# A nanobody against HicB, substitution by substitution

Our target is the pilus assembly protein HicB from Prevotella bivia.

Target sequence: MKKIVAIIEKGQDGGYAIYAADETIPVVADGLSEEETRQAFSNNLHEQALYIKEKTGMLPKWYDKKMEVEYRYDMSAFFLSFPFINATELARALGLNPSLLRKYKNGLAKASEKQKNMIQEEFDKIVNRLTLVKF

Starting nanobody: EVQLVESGGGLVQAGGFLRLSCELRGSRSSRFPVAWFRQAPGKEREFVAGMYKSSYYSEFVKGRFTISRDNAKSTVYLQMSSLKPEDTAIYFCARMSSYNFVSDLPGVGYWGRGTQVTVSS

Structure prediction before any mutation:
């Protein structure tokens, strides 16, 4: 089964952009909502693959009609999408240096895959605790 | 509401130079391929130069034109030198949703209004 990892970015104007993490996949999309942009990216993948087949006679290796797209947020897009989350307070809750998380928020540094996995683990613990809250 | 605004066109003598600019309004522009196309009167619009991670040029302009971008300013440039009368055309900036190396590319998402370049002999 083929999976394509796609990165979601959000602009200051509230719009979205999605691009493939694999630089060899020449597809991007934008839109006014996340759902619209995800659909556009998926459609653009299909259209680009058919174009490549038309020009070269072969579908590209990254394409499979049953391929799935795994969407991941850029760290800055996360904070733009959830503006009520304070980066400094979130860093403290995650056990991270607040200055580092603010750099990720502002696009001044990029987290490694190992750092992203560690952040995801701690983030999931917070999300689990939140689901147990009753009012 | 993506808008592309070209500037820098004009009249110049053969052998001269011009720098075209294209402001990409609507944010997120740094992730999209960009290109310049041109259209002479009575002719089809043709690819001039494109850029994503690398720069690509038509054979007609290779060595004379340079595409570049400044993501902080959301601006794409076309530096033209050694201009010839056959370079006379309306030059269009384009933001792409995909790229390839052929002039009949699908995936142009947005066009600018164009800027006139006229090269006199």
């Amino acid at each position: 089964m083929k999976k394509i990892v796609a990165i979601i970015e959000k602009g200051q104007d509230g719009g979205y952009a999605i691009y493939a993490a694999d630089e060899t996949i020449p597809v991007v999309a934008d839109g006014l909502s996340e759902e619209e942009t995800r659909q556009a990216f998926s459609n653009n993948l299909h259209e680009q693959a058919l174009y490549i087949k038309e020009k070269t006679g072969m579908l590209p290796k990254w394409y499979d009609k049953k391929m799935e797209v795994e969407y991941r947020y850029d760290m800055s897009a996360f904070f733009l999408s959830f503006p009520f989350i304070n980066a400094t307070e979130l860093a403290r809750a995650l056990g991270l240096n607040p200055s580092l998380l603010r750099k990720y928020k502002n696009g001044l540094a990029k987290a490694s895959e190992k750092q992203k996995n560690m952040i995801q683990e701690e983030f999931d613990k917070i999300v689990n605790r939140l689901t147990l809250v009753k009012f | 509401e993506v808008q592309l605004v070209e500037s820098g066109g004009g009249l110049v003598q053969a052998g001269g130079f011009l720098r075209l600019s294209c402001e990409l309004r609507g944010s997120r522009s740094s992730r999209f391929p960009v290109a310049w196309f041109r259209q002479a009167p009575g002719k089809e619009r043709e690819f001039v130069a494109g850029m994503y991670k690398s720069s690509y040029y038509s054979e007609f302009v290779k060595g004379r034109f340079t595409i570049s971008r400044d993501n902080a300013k959301s601006t794409v440039y076309l530096q033209m030198s050694s201009l010839k009368p056959e370079d006379t055309a309306i030059y269009f900036c384009a933001r792409m949703s995909s790229y390839n190396f052929v002039s009949d590319l699908p995936g142009v998402g947005y066009w600018g209004r164009g800027t006139q370049v006229t090269v006199s002999s």

Every structure and outcome I describe is computed from predicted models of the interface, and none is measured.

## CDR1 and the tip of CDR3

We begin with p.Arg31Ile, p.Tyr99Asp and p.Asn100Ser, numbering sequentially along each chain. This variant probably binds less strongly than the start. In the starting nanobody, Arg31 forms a salt bridge with target Glu9 and a hydrogen bond with target Tyr19, while Tyr99 and Asn100 rest on target Pro26 and Tyr51, respectively. The variant cannot be placed reliably, so I can't say which change hurts. The start remains our parent sequence, the best design so far.

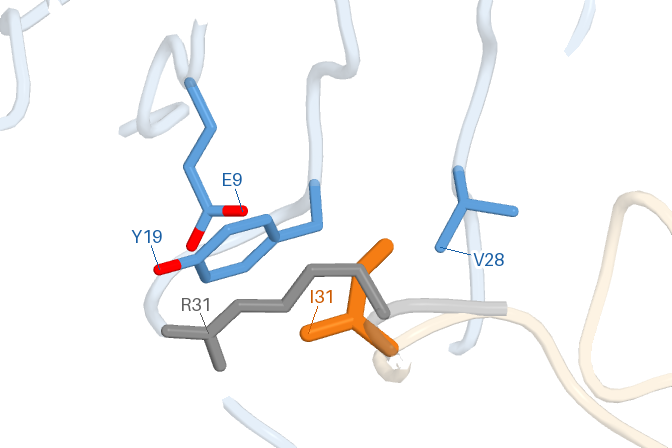
Here is p.Arg31Ile near target Glu9, Tyr19 and Val28, with the old side chain gray, the new one orange and target residues blue. Throughout, dashed lines are the polar contacts of just the one model drawn; only those that persist from model to model count as bonds in the text.

Now take p.Arg31Lys with p.Asn100Leu. My guess is that the pair strengthens binding. Lys31 stays against target Tyr19, giving up arginine's polar bonds but also its closeness to the target's like-charged Lys110. Leu100 trades target Tyr51 for Pro26 and Ile52, a nonpolar patch suited to leucine, and binder Phe101 gains contact with target Lys55. Either substitution could be responsible, and both carry forward.

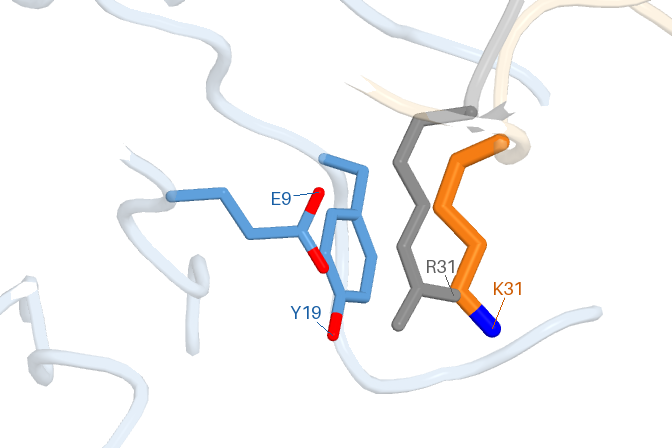
This view shows p.Arg31Lys beside target Glu9 and Tyr19.

The variant with p.Tyr99Thr and p.Phe101Ser looks, in the prediction, like a better binder than the parent sequence. Tyr99 simply leans on target Pro26. Thr99 keeps that contact, reaches target Val28, and hydrogen-bonds to the target's Pro26 backbone and Gln48. Ser101, meanwhile, loses phenylalanine's hold on target Tyr51, Ile52 and Lys55. Perhaps the new bonds outweigh the lost packing. We keep both substitutions.

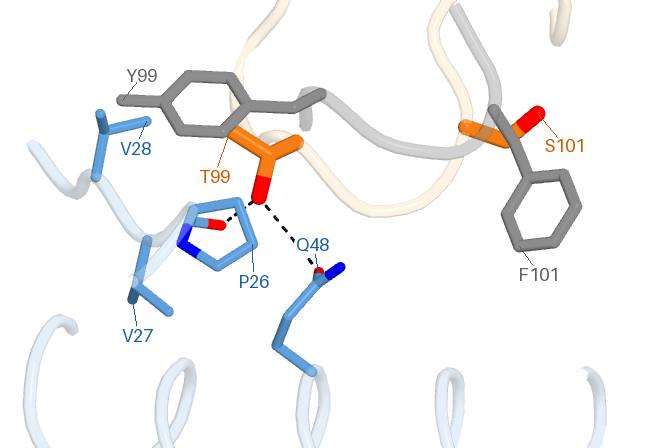
With the old binder laid onto the new pose, p.Tyr99Thr and p.Phe101Ser appear near target Pro26, Val28 and Gln48.

## The Val28 strand and its neighbors

On the matter of p.Phe32Ile, p.Ser97Val and p.Asp104Glu, predicted binding improves. Neither Ser97 nor Asp104 has a stable partner. Val97 now bonds backbone to backbone with target Val28 and lies against target Asn44 and Gln48. Glu104, one methylene longer, reaches the target helix for a hydrogen bond with Tyr51 and a salt bridge with Lys55. Ile32 retains phenylalanine's contacts with target Ala17, Val28 and Asp30, but drops Ala29.

The whole nanobody also shifts: its Val2 and Ser27 meet target Asp30, while its Arg28 leaves target Gly11, Gly15 and Tyr16. I can't divide the credit, and all three substitutions join the parent sequence.

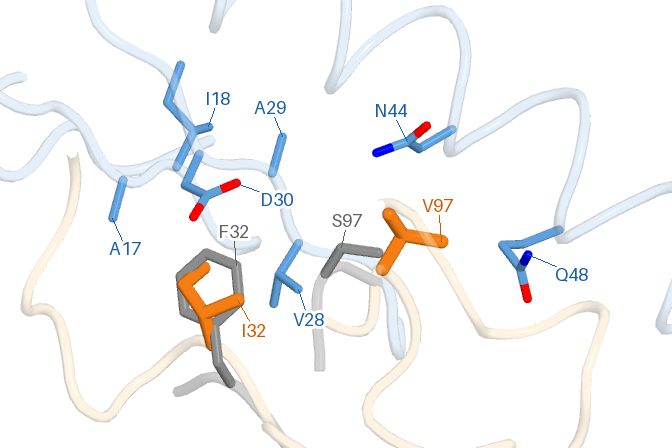
We see p.Phe32Ile and p.Ser97Val among target Ala17, Val28, Asp30, Asn44 and Gln48.

Next come p.Ile32Val and p.Pro106Ile; relative to the parent sequence, modelled binding deteriorates. The shorter Val32 no longer reaches target Ala17. Ile106 still touches target Tyr51 but lacks proline's backbone hydrogen bond to target Gln48, and binder Val97 loses Gln48 too. Either site could account for the decline, and we keep neither change.

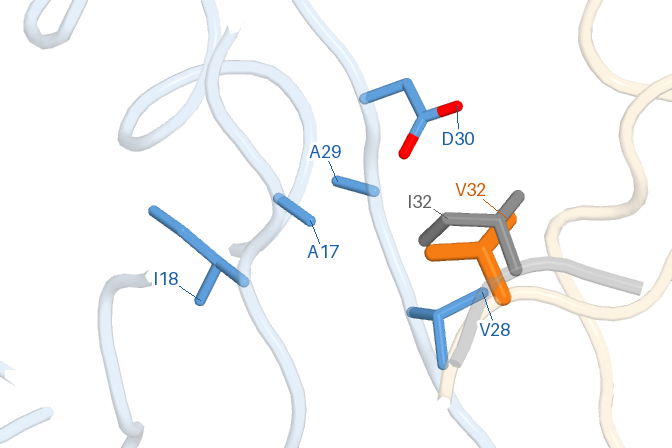
Here p.Ile32Val faces target Ala17, Val28 and Asp30.

With p.Lys31Thr alone, the predicted affinity for the target falls. Both side chains lie against target Tyr19, so the contacts don't explain the difference. Lysine's long chain may cover the ring better than a short, branched one, but that is an inference. Lys31 stays.

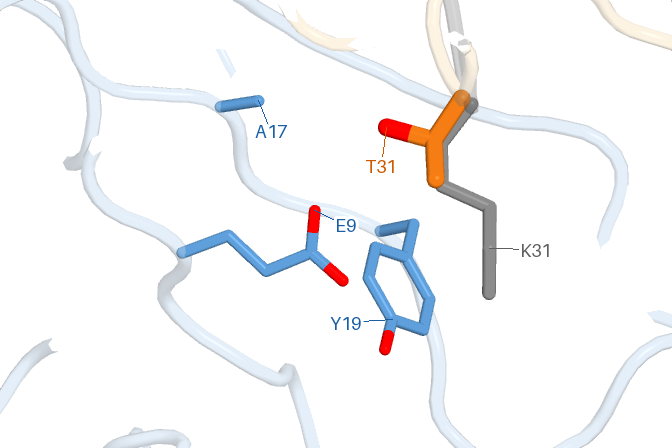
This is p.Lys31Thr alongside target Glu9, Ala17 and Tyr19.

The variant carrying p.Arg28Lys and p.Met96Asn probably binds far less strongly. In the parent sequence, Arg28 forms a salt bridge with target Asp13, and Met96 only grazes target Val28. Lysine preserves the charge without arginine's broad bonding group, and asparagine makes a nonpolar position polar. With no trustworthy model of this complex, I can't tell which matters. Both are dropped.

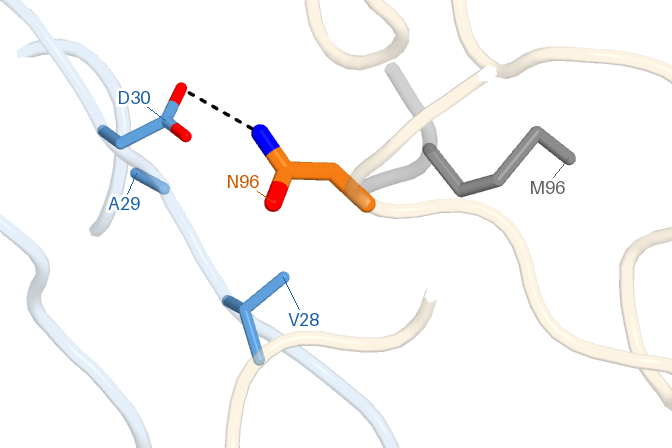
Target Val28, Ala29 and Asp30 are drawn with p.Met96Asn.

## CDR3 between Pro26 and the helix

Consider p.Pro33Trp with p.Leu100Tyr. My guess is that they weaken binding considerably. Pro33 brushes target Val28, whereas Trp33 finds no lasting contact. Leu100 touches only target Pro26 in the current pose, and Tyr100 adds target Tyr51, Ile52 and Lys55. Target Gln48 switches from binder Val97 to Ser98. Notice that a wider footprint is no guarantee of improvement. The bulky rings, or the loss of a rigid proline, may disturb the loops. The parent sequence stands.

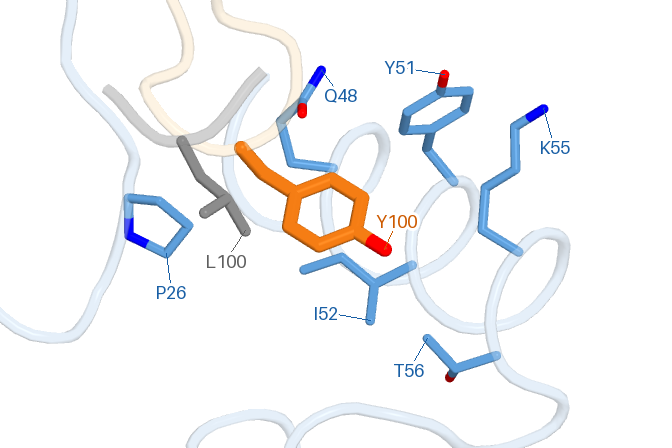
Here p.Leu100Tyr sits among target Pro26, Tyr51, Ile52 and Lys55.

The variant with p.Thr99Ala and p.Pro106Ile looks, as modelled, like a much worse binder than the parent sequence. Thr99 nestles against target Pro26 and shares a backbone hydrogen bond with it, while Ala99 hardly reaches it. Alanine has the same backbone atoms, so I infer that the side chain helps position them. Ile106 again loses the bond to target Gln48. New contacts from binder Ser98 to target Gln48 and from binder Leu100 to target Ile52 apparently don't compensate, and we discard the pair.

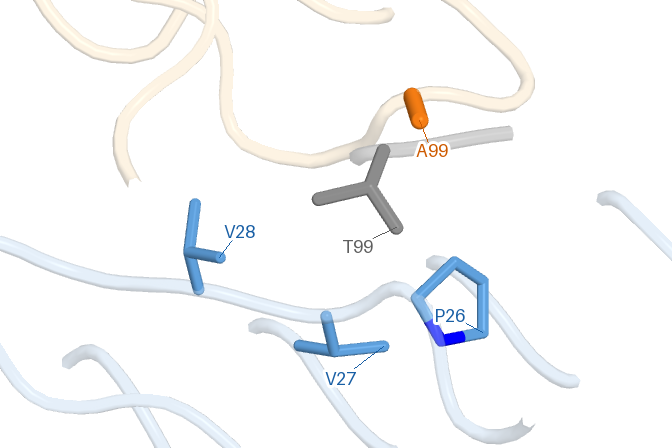
We see p.Thr99Ala next to target Pro26, Val27 and Val28.

As for p.Lys31Met, p.Val97Gln and p.Tyr110Lys, computed binding suffers. Met31 still leans on target Tyr19, and Lys110, like tyrosine, only skims target Asp30. Gln97 preserves the backbone bond to target Val28 but loses valine's packing against target Asn44 and Gln48. Binder Val2 also leaves target Asp30, and binder Pro106 loses its bond to Gln48. Despite new hydrogen bonds elsewhere, the fit seems looser, and none of these substitutions carries forward.

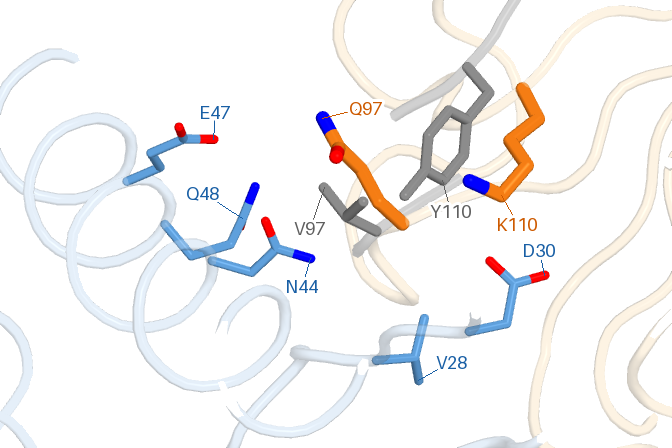
This view places p.Val97Gln and p.Tyr110Lys with target Val28, Asp30, Asn44 and Gln48.

## CDR1 on the target's strands

We turn to p.Ile32Met with p.Pro106Val; against the parent sequence, predicted binding deteriorates sharply. A flexible chain replaces the branched one on target Ala17, Val28 and Asp30, and the proline beside target Gln48 and Tyr51 is gone. No dependable arrangement emerges, so the cause stays open and the parent sequence is unchanged.

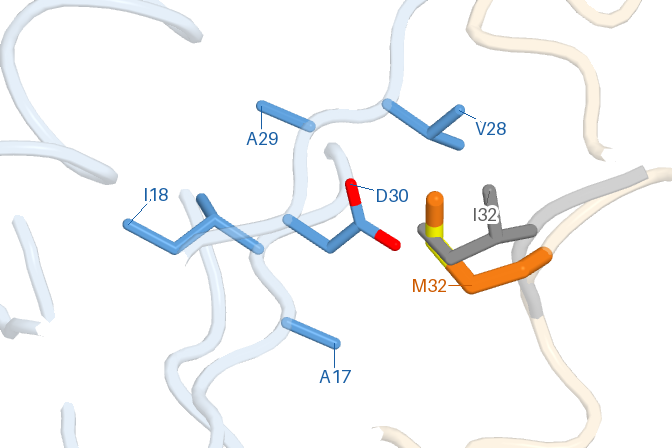
Here is p.Ile32Met by target Ala17, Val28 and Asp30.

With p.Lys31Arg, p.Ile32Phe and p.Ser98Asn, the expected affinity falls steeply. The first two restore starting residues: Arg31 regains its hydrogen bond to target Tyr19, and Phe32 its contact with target Ala29. Asn98 bonds to target Gln48, where serine bonds to the target's Pro26 backbone. The pose shifts, and target Asp30 recovers binder Arg28 while losing binder Val2 and Ser27. This resembles a return toward the earlier, less favored pose, and we leave the variant behind.

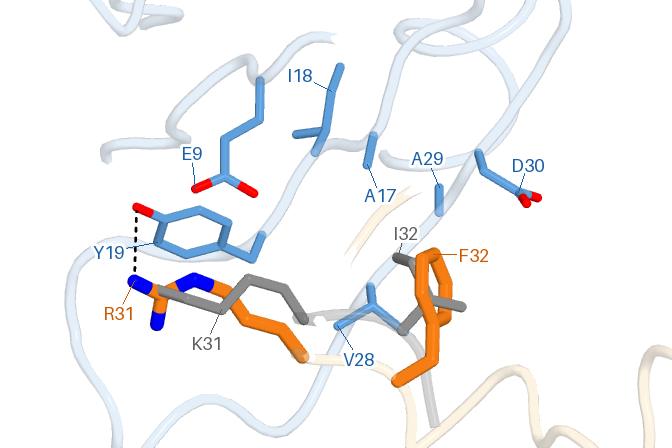
Target Glu9, Ala17, Tyr19, Val28 and Asp30 accompany p.Ile32Phe and p.Lys31Arg.

## CDR3 around Gln48, Tyr51 and Lys55

The variant with p.Met96Arg and p.Ser101Thr probably binds much less strongly. Arg96, like methionine, only brushes target Val28, and Thr101 loses serine's faint touch on target Gln48 and Tyr51. The larger changes lie elsewhere. Binder Ile32 leaves target Asp30, and target Gln48 trades its links to binder Val97 and Pro106 for Ser98. I suspect that residues with little direct contact can still shape the loop. Neither substitution is kept.

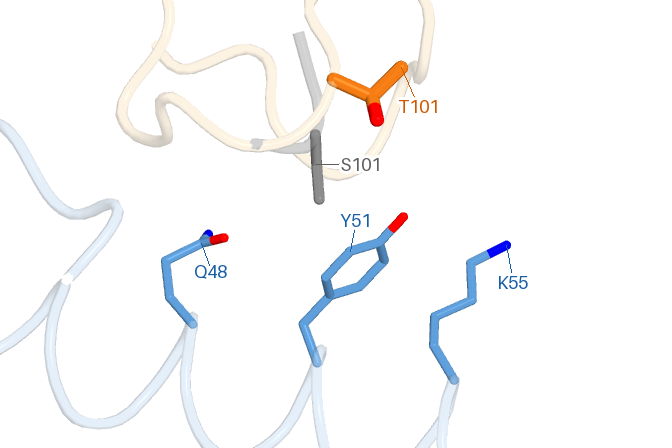
This is p.Ser101Thr near target Gln48, Tyr51 and Lys55.

What about p.Thr99Ile with p.Glu104Ile? My guess is that they greatly weaken binding. Ile99 preserves threonine's packing and backbone bond with target Pro26. Ile104 still touches target Tyr51, but a hydrocarbon side chain cannot supply glutamate's hydrogen bond to it or the salt bridge to target Lys55. That loss is my leading suspect, although it isn't tested alone. We stay with the parent sequence.

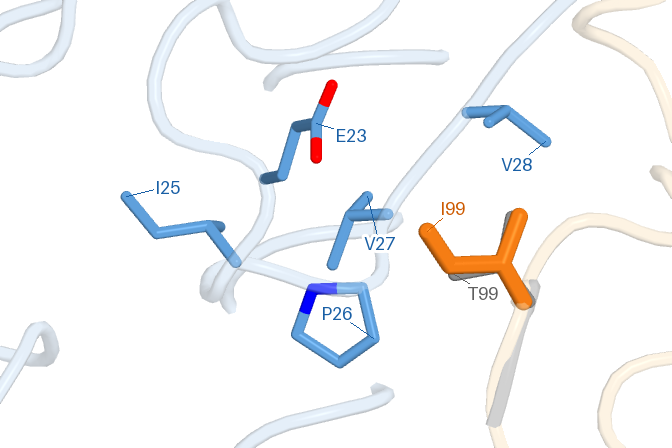
Here p.Thr99Ile appears with target Glu23, Pro26 and Val28.

The p.Ser101Phe variant looks, by prediction, like a better binder than the parent sequence. Where serine barely reaches the helix, phenylalanine lies against target Tyr51, Ile52 and Lys55, plausibly burying nonpolar surface. This substitution comes alone, so it earns the credit, and we keep it. It also reverses p.Phe101Ser, which arrived with p.Tyr99Thr, so a change accepted in company can be worth retesting.

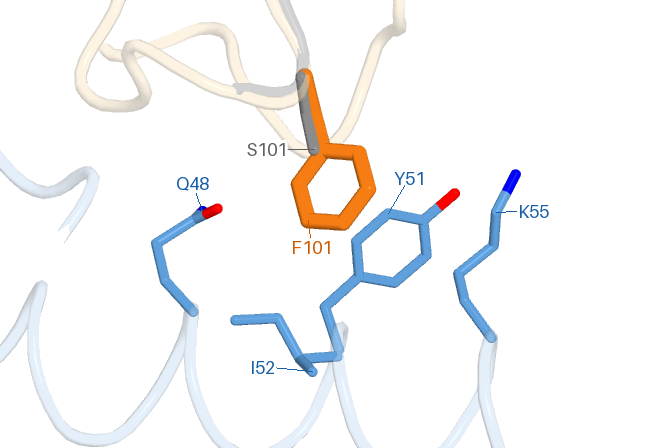
We see p.Ser101Phe beside target Gln48, Tyr51, Ile52 and Lys55.

## The whole interface

That variant is our best overall, predicted to bind far better than the start. It carries p.Arg31Lys, p.Phe32Ile, p.Ser97Val, p.Tyr99Thr, p.Asn100Leu and p.Asp104Glu.

Final sequence: EVQLVESGGGLVQAGGFLRLSCELRGSRSSKIPVAWFRQAPGKEREFVAGMYKSSYYSEFVKGRFTISRDNAKSTVYLQMSSLKPEDTAIYFCARMVSTLFVSELPGVGYWGRGTQVTVSS

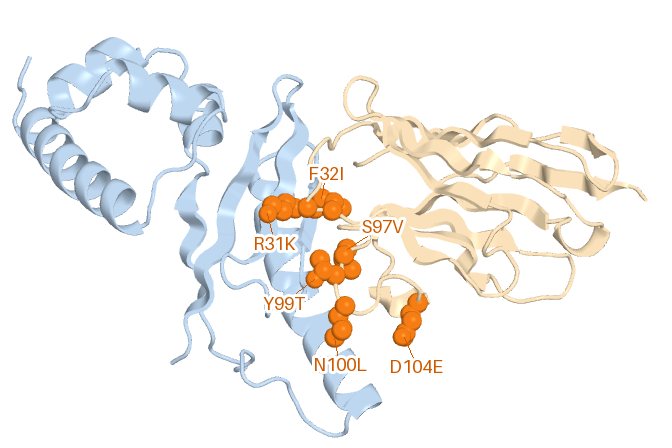
The final complex shows the target in pale blue and the binder in pale orange, with side chains that differ from the start as orange spheres.

So what does HicB want? The modelled interface is only moderately confident, and most substitutions come in groups, so take these as tendencies.

In CDR3, the predictions favor compact, branched Val97 and Thr99, whose backbones pair with target Val28 and Pro26. Toward the helix they favor nonpolar Leu100 and aromatic Phe101, a glutamate at 104 that reaches target Tyr51 and Lys55, and Pro106 beside target Gln48. In CDR1 they favor Lys31 on target Tyr19 and Ile32 across target Ala17, Val28 and Asp30. Binder Arg28, Lys53 and Arg95 supply positive partners for target Asp13, Glu23 and Asp30, respectively.

The predictions disfavor threonine at binder position 31, along with variants that replace Ile32, shrink Thr99, remove the charge at 104, or disturb Pro33, Met96 or Pro106.